Antibody Fv variants against UPF0225 protein DBZ45_10145

The target is UPF0225 protein DBZ45_10145 from Actinomycetes.

Target sequence: MTEPEPFSGNCPCLSGEQYADCCGRFHSGSADAATAEQLMRSRYSAFVLLHADYLLKTWHPSTRPSELEIDPGLEWRRLDILSVERGGPLDTEGTVEFKAHFRQDGVRGVHHETSRFLRVDRSWYYIDAVAVAVPLYR

Starting Fv, numbered sequentially along its heavy (H:) and light (L:) chains: VH: QVQLVQSGAEVKKPGASVKVSCKAFGYILTSYYMHWVRQAPGQGLEWVGWIYPGNGKTRYAQKFQGRVTMTRDTSISTAYMELSRLRSDDTAVYYCARKYQFPYITILAYWGQGTMVTVSS VL: DIQMTQSPSSVSASVGDRVTIACQASQSIPIWLNWYQQRPGKAPQLLIYKASTLFSGVPSRFSGSGSGTDFTLTINSLQPEDFATYYCQQSYSYPLTFGGGTKLEIK

The two are predicted to dock like this:
């Protein structure tokens, strides 16, 4: 029986750190995201790496889908964090506005979202989006 | 321009099988989920299942499990739905529908024209 | 399975009217609700996803609201092309399920 190799390389969130030292800490459960932005970056990396269980685990129960099918045809290229409102280590709520750039079938696209986050006990959770746009480019 | 073109109407006897085709134009078949939805005459819409043509993975509604098979032929950009052991209540228009390019919810944005399957003795 | 119940099953209205269609889920589906329009003899067309977000190209006279179990589709200032059947659909859990439809007819 062969176990899959863990992802190695630069973290998909483009922090400049290796995955194991960045979002890999959150995906493995050895650390928890301390801010809404950290959670957002870790969820972006989970989309890139098809870690659906992590996405569901970090989704607030009030809005969590019963299951998640990540589209394997979306190739994520870059994450740009545009603004952050609250969501710090002492906050209980926050929003993160971001652009996640992708390609699919040779077509470029941008998932532009302002996401809401809530801290329950000591854990941050994704709630939903207050705005979403997905313009496509060639 | 995304377009889904389905095979023509079929008339079948109870107990037979039908295989409906859905040819994709304007995009690469293997890059998107393909869903199948049916509509009995004068009735609402019923989800049958999906196939991801890139790897052939499928998921079927429990009601159809064991009777439906979804396949694809990537060389001709075509998805198929085969329904076996047909009954009169399988009479419906069968649609293929492609998922919209969106990360985490199912949005059926592009639909074929439908294929009428009539099951009568 | 999650049952989706639409009301009314049909409605008669005139051009220019405001029409509201209700959809109720048998259990909470947070915001995971889509709306489709189907004209006679045609395939369904997406109008709204995530309860309230208009799909690209859909006129602003269409709007959606709700969360949890109760959702509404509203058409302001009804146009001739709006006479069709409308379906809600939940995307919260498999199997995906649709409401029974609301047929909007010209008065």
């Amino acid at each position: 029986m062969t176990e899959p190799e863990p992802f190695s390389g630069n973290c998909p969130c483009l922090s400049g750190e290796q995955y194991a030292d960045c979002c890999g800490r959150f995906h493995s459960g050895s650390a928890d995201a301390a801010t809404a932005e950290q959670l957002m970056r870790s969820r972006y990396s989970a989309f890139v790496l098809l870690h659906a269980d992590y996405l569901l685990k970090t989704w607030h129960p009030s809005t969590r889908p019963s299951e998640l099918e990540i589209d394997p045809g979306l190739e994520w290229r870059r994450l740009d964090i545009l603004s952050v409102e609250r969501g710090g280590p002492l906050d209980t709520e926050g929003t993160v506005e971001f652009k996640a750039h992708f390609r699919q079938d040779g077509v470029r696209g941008v998932h532009h979202e302002t996401s809401r986050f809530l801290r329950v006990d000591r854990s941050w959770y994704y709630i939903d989006a207050v705005a979403v746009a997905v313009p496509l480019y060639r | 321009q995304v377009q889904l073109v389905q095979s023509g109407a079929e008339v079948k006897k109870p107990g037979a099988s039908v295989k409906v085709s859905c040819k994709a134009f304007g995009y690469i078949l293997t890059s998107y989920y393909m869903h199948w939805v049916r509509q009995a005459p004068g009735q609402g819409l019923e989800w049958v299942g999906w196939i991801y043509p890139g790897n052939g993975k499928t998921r079927y509604a429990q009601k159809f499990q064991g009777r439906v098979t979804m396949t694809r032929d990537t060389s001709i950009s075509t998805a198929y739905m085969e329904l076996s052991r047909l009954r009169s209540d399988d009479t419906a228009v069968y649609y293929c529908a492609r998922k919209y390019q969106f990360p985490y919810i199912t949005i059926l944005a592009y639909w074929g024209q439908g294929t009428m399957v009539t099951v009568s003795s | 399975d999650i049952q989706m119940t639409q009301s009314p099953s049909s409605v008669s209205a005139s051009v220019g009217d405001r029409v509201t269609i209700a959809c109720q889920a048998s259990q909470s589906i947070p915001i995971w609700l889509n709306w489709y329009q189907q004209r006679p003899g045609k395939a369904p067309q997406l109008l709204i996803y995530k309860a309230s977000t208009l799909f690209s190209g859909v006129p602003s006279r269409f709007s959606g609201s709700g969360s949890g179990t109760d959702f509404t589709l509203t058409i302001n200032s009804l146009q001739p092309e709006d006479f069709a059947t409308y379906y809600c659909q939940q995307s919260y859990s498999y199997p995906l399920t649709f409401g029974g439809g609301t047929k909007l007819e010209i008065k």

All structures and outcomes here come from computed models of the interface, not from measurement.

Design 1 changes Y to N at position H:52 and F to L at position H:102. H:Y52 lies against target P72 and hydrogen-bonds to the G73 backbone, while H:F102 nestles among H111, V132 and V134 (unprefixed residues are the target's). I'd call the pair a loser for predicted binding, so the start remains the parent sequence, the best so far. The variant cannot be placed reliably on the target. Lost aromatic surface is a plausible cause, at either position.

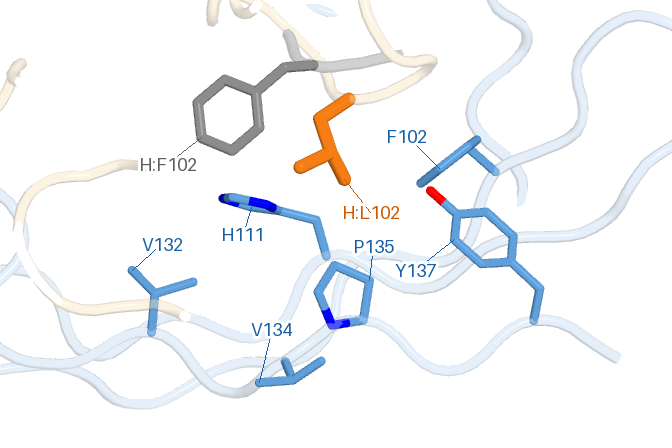
F to L at position H:102 near target H111, V132 and V134, with the old side chain gray, the new one orange and target residues blue. In every panel, a dashed line is a polar contact in that particular model; only those that persist from model to model count as bonds in the text.

Design 2 changes S to Y at position H:31 and Y to N at position H:32, in CDR-H1. Both original residues meet Q104, the serine through a backbone hydrogen bond and the tyrosine by packing. Together, the changes compromise predicted affinity. No dependable pose emerges, so crowding at H:31 and loss of the H:32 ring are only candidate explanations.

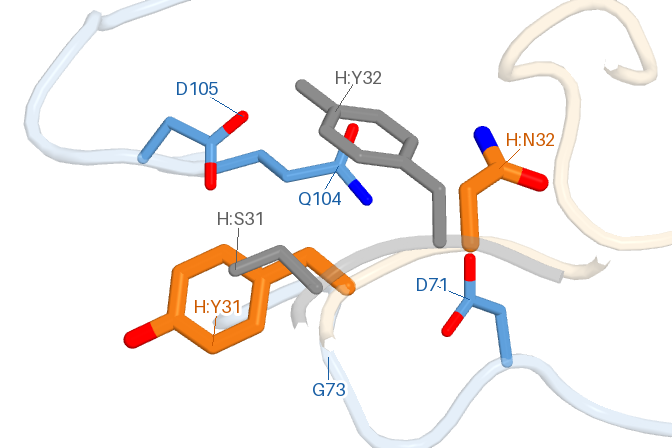
S to Y at position H:31 and Y to N at position H:32, near target D71, G73 and Q104.

Design 3 changes Y to F at position H:104, in CDR-H3. The tyrosine rests against F47, W59 and L68 and hydrogen-bonds to E113 and Y126. The change leaves the modelled hold about as it was and is not kept. Phenylalanine retains only the F47 contact, and H:Q101 stops packing against Q104. The hydroxyl apparently adds little net benefit, perhaps because its bonds only repay the cost of leaving water.

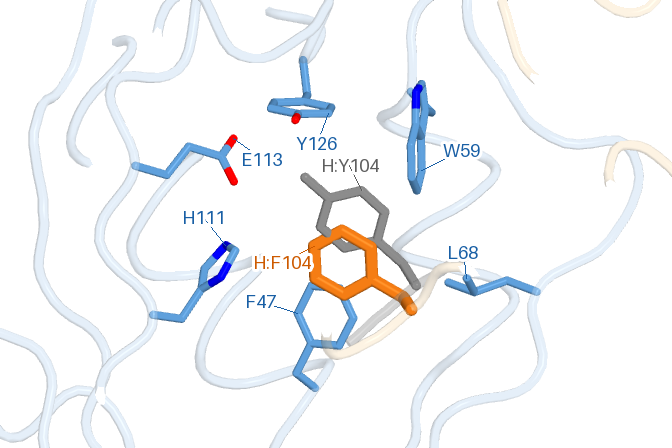
Y to F at position H:104, near target F47, W59, E113 and Y126.

Design 4 changes Y to R at position H:32 and Y to S at position H:104, replacing the rings that meet Q104 and the F47/W59 patch, respectively. The predicted binding call is weakened relative to the parent sequence. There is no trustworthy pose to inspect. Serine may leave the hydrophobic patch uncovered, but the arginine could also be responsible.

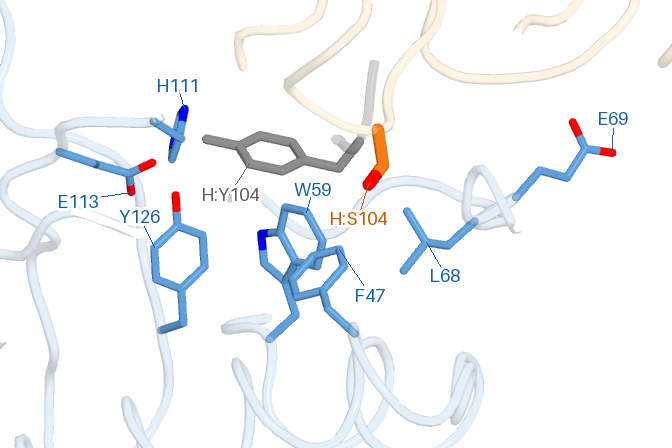
Y to S at position H:104, near target F47, W59 and L68.

Design 5 changes Q to T at position H:101 and Y to K at position L:94. H:Q101 touches target F102 and hydrogen-bonds to Q104, while L:Y94, in CDR-L3, leans on E69 and hydrogen-bonds to it. Introduced into the parent sequence, the pair produces a gain in predicted binding and is carried forward. H:T101 hydrogen-bonds to D71, contacts L74 and reaches Q104 through its backbone, and L:K94 forms a salt bridge with E69. The pose shifts, taking CDR-H1 away from D105 and toward D71 and G73. A short hydroxyl side chain and a positive charge both seem suited to this acidic loop, though their effects are not separated here.

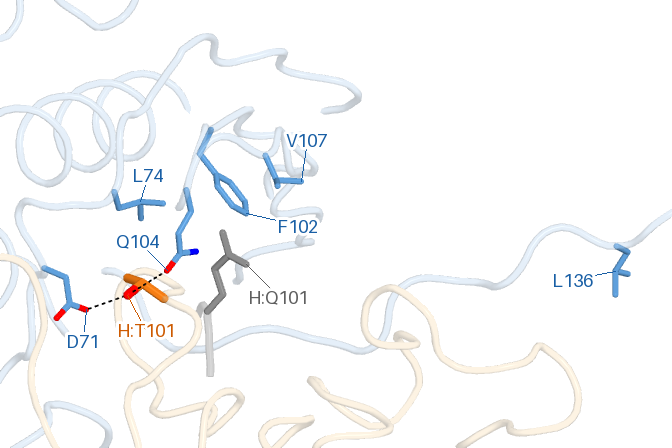
Q to T at position H:101, near target D71, L74 and Q104.

Design 6 changes S to W at position H:31, where the serine now shares a backbone-to-backbone hydrogen bond with G73. After the change, the binder is expected to hold on more loosely than the parent sequence does. Tryptophan keeps that bond and adds packing against G73, so the contacts do not explain the loss.

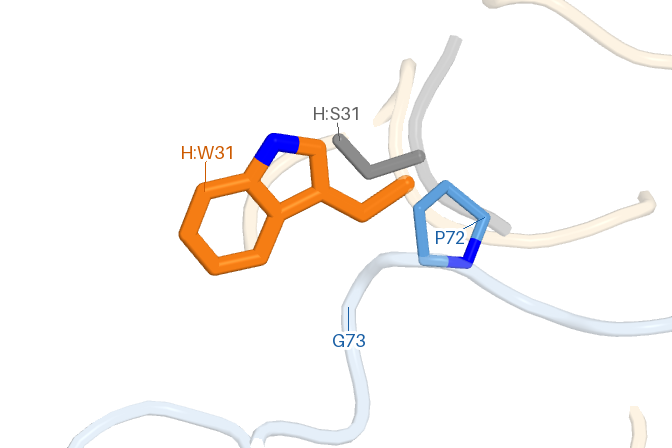
S to W at position H:31, near target P72 and G73.

Design 7 changes Y to N at position H:33. This CDR-H1 tyrosine lies along E69, and its backbone hydrogen-bonds to D71. I'd call this change a predicted loser for binding. Asparagine hydrogen-bonds to E69, but the binder moves, and CDR-H1 gives up its bonds to G73 and returns to D105. The ring probably helps seat the binder on the acidic loop.

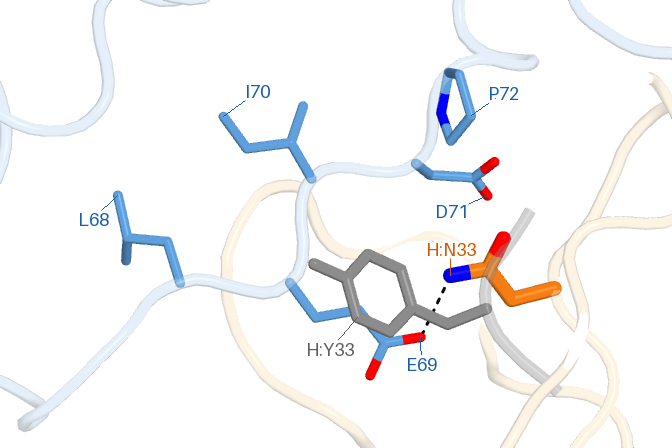
Y to N at position H:33, near target E69, I70 and D71.

Design 8 changes Y to M at position H:32 and Y to R at position H:52. H:Y32 contacts D71, G73 and Q104 and hydrogen-bonds to the G73 backbone, while H:Y52, in CDR-H2, covers P72. Introduced into the binder, these changes give a lower computed affinity. In a shifted pose, arginine forms a salt bridge with D71, but methionine finds no lasting partner and the backbone bonds from H:31 and H:33 disappear. The new charge pair seems insufficient to offset the disturbed CDR-H1 contacts.

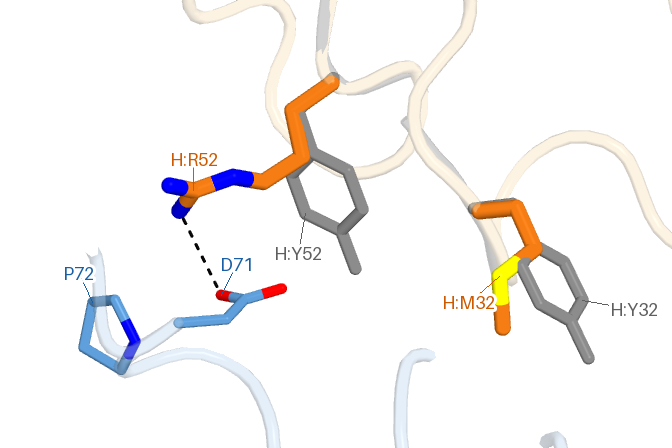
Y to M at position H:32 and Y to R at position H:52, near target D71 and P72, with the old binder laid onto the new pose.

Design 9 changes S to E at position H:31 and I to K at position L:31. The serine has its backbone bond to G73, and the CDR-L1 isoleucine touches A129 and A131. The pair leaves the modelled hold tighter, and both changes join the parent sequence. H:E31 keeps the bond and also presses against G73, while L:K31 has no persistent contact. Nearby, L:W32 gains contacts with W59, T63 and P65, although H:W50 loses E67 and H:H35 loses its bond to E69. Tryptophan at H:31 makes the same contacts as glutamate without benefit, so the gain may owe more to the settling of CDR-L1, but neither change is tested alone.

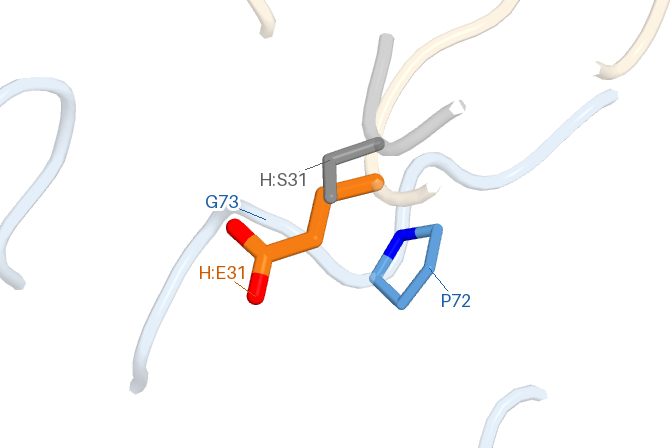
S to E at position H:31, near target P72 and G73.

Design 10 changes K to R at position H:99, in CDR-H3. The lysine forms a salt bridge with D71 and hydrogen-bonds to the E69 backbone. Here the call is improved predicted binding, and the variant becomes the parent sequence. Arginine preserves those interactions and adds packing against E69, while L:Y92 gains a hydrogen bond to the R64 backbone. The broad, flat guanidinium group likely fits the loop more fully while supplying the same charge.

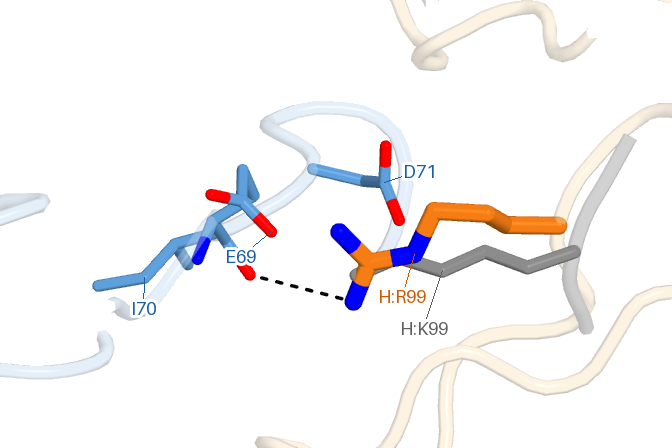
K to R at position H:99, near target E69, I70 and D71.

Design 11 changes Y to V at position H:32 and N to D at position H:55. H:Y32 sits against D71 and hydrogen-bonds to G73 and Q104, whereas H:N55, in CDR-H2, has no regular target partner. In the parent sequence, the pair produces a large loss in predicted binding. Valine only grazes D71 and Q104, aspartate remains unengaged, and H:T101 loses its backbone bond to Q104. The missing tyrosine is the likelier cause, though added negative charge facing an acidic site may contribute.

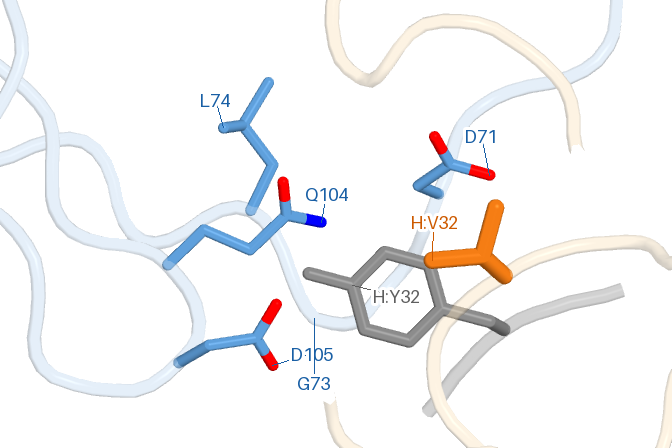
Y to V at position H:32, near target D71, G73 and Q104.

Design 12 changes K to Y at position L:94, restoring the starting residue where lysine now forms salt bridges with E67 and E69. Afterward, the binder is predicted to grip the target more loosely than the parent sequence does. Tyrosine touches both glutamates and hydrogen-bonds to E69, and H:T101 loses a hydrogen bond to Q104. This reversal isolates a benefit from the lysine, most plausibly its charge.

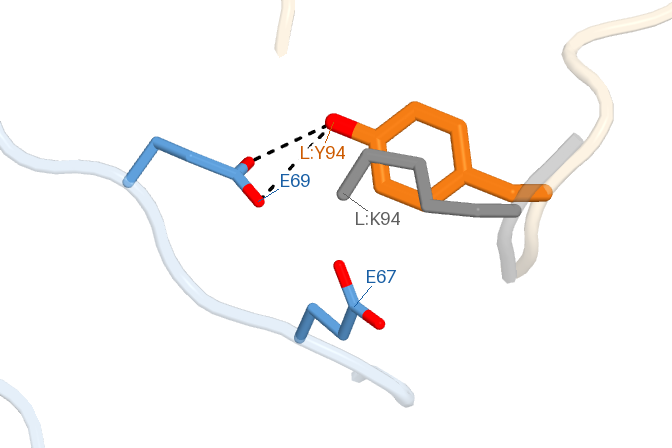
K to Y at position L:94, near target E67 and E69.

Design 13 changes R to K at position H:59 and K to N at position L:94. H:R59, in CDR-H2, forms a salt bridge with E67, and L:K94 pairs with E67 and E69. I'd call the combination a loser for computed binding. H:K59 maintains its bridge, but L:N94 offers only a hydrogen bond to E67, and contacts from L:Y92 and H:T101 thin out. Lost charge at L:94 again fits, though an effect at H:59 cannot be excluded.

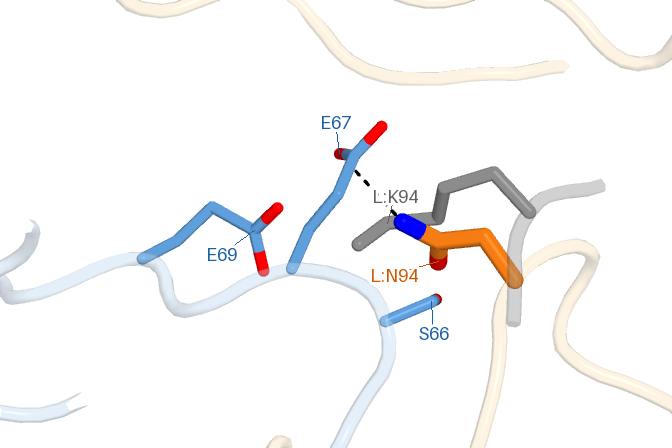
K to N at position L:94, near target S66, E67 and E69.

Design 14 changes Y to W at position H:33, where tyrosine still contacts E69 and bonds to D71 through its backbone. The change gives a severely compromised predicted affinity. Tryptophan keeps these contacts and adds a hydrogen bond to the I70 backbone, while H:P103 leaves H111 and H:Y104 gains packing against Y126. The larger ring may disturb CDR-H3, but the contacts do not account for so large a loss.

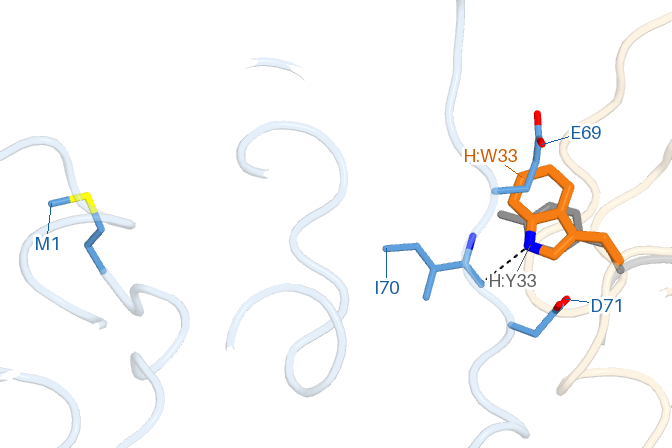
Y to W at position H:33, near target E69, I70 and D71.

The best overall is design 10, which has a confidently modelled interface and is predicted to bind far better than the start. It carries S to E at position H:31, K to R at H:99, Q to T at H:101, I to K at L:31 and Y to K at L:94.

Final sequence: VH: QVQLVQSGAEVKKPGASVKVSCKAFGYILTEYYMHWVRQAPGQGLEWVGWIYPGNGKTRYAQKFQGRVTMTRDTSISTAYMELSRLRSDDTAVYYCARRYTFPYITILAYWGQGTMVTVSS VL: DIQMTQSPSSVSASVGDRVTIACQASQSIPKWLNWYQQRPGKAPQLLIYKASTLFSGVPSRFSGSGSGTDFTLTINSLQPEDFATYYCQQSYSKPLTFGGGTKLEIK

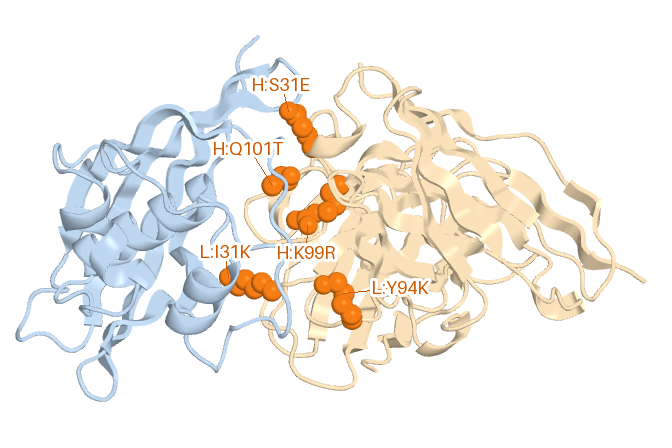
The whole final complex, with the target pale blue, the binder pale orange and side chains that differ from the start as orange spheres.

The predictions favor positive side chains facing the target's E67, E69 and D71. Lysine at L:94 and arginine at H:99 have the most direct support, and H:R59 adds a salt bridge. Around them, the models favor tyrosine at H:33 and, on evidence from paired changes, tyrosines at H:32 and H:52, threonine at H:101, and H:E31 together with L:K31. Nonpolar rings cover the neighboring surface: H:F102 and H:P103 at W76, H111 and V132, tyrosine or phenylalanine at H:104 against F47, and L:W32 and L:Y92 around P65.

The predictions argue against neutralizing L:94, putting tryptophan at H:31, or replacing H:Y33 with either the smaller asparagine or the larger tryptophan. Every design lacking H:Y32 also fares worse, although each carries a second change. An added hydrogen bond or salt bridge is no assurance of better predicted binding, so it should be weighed against what the surrounding loops lose.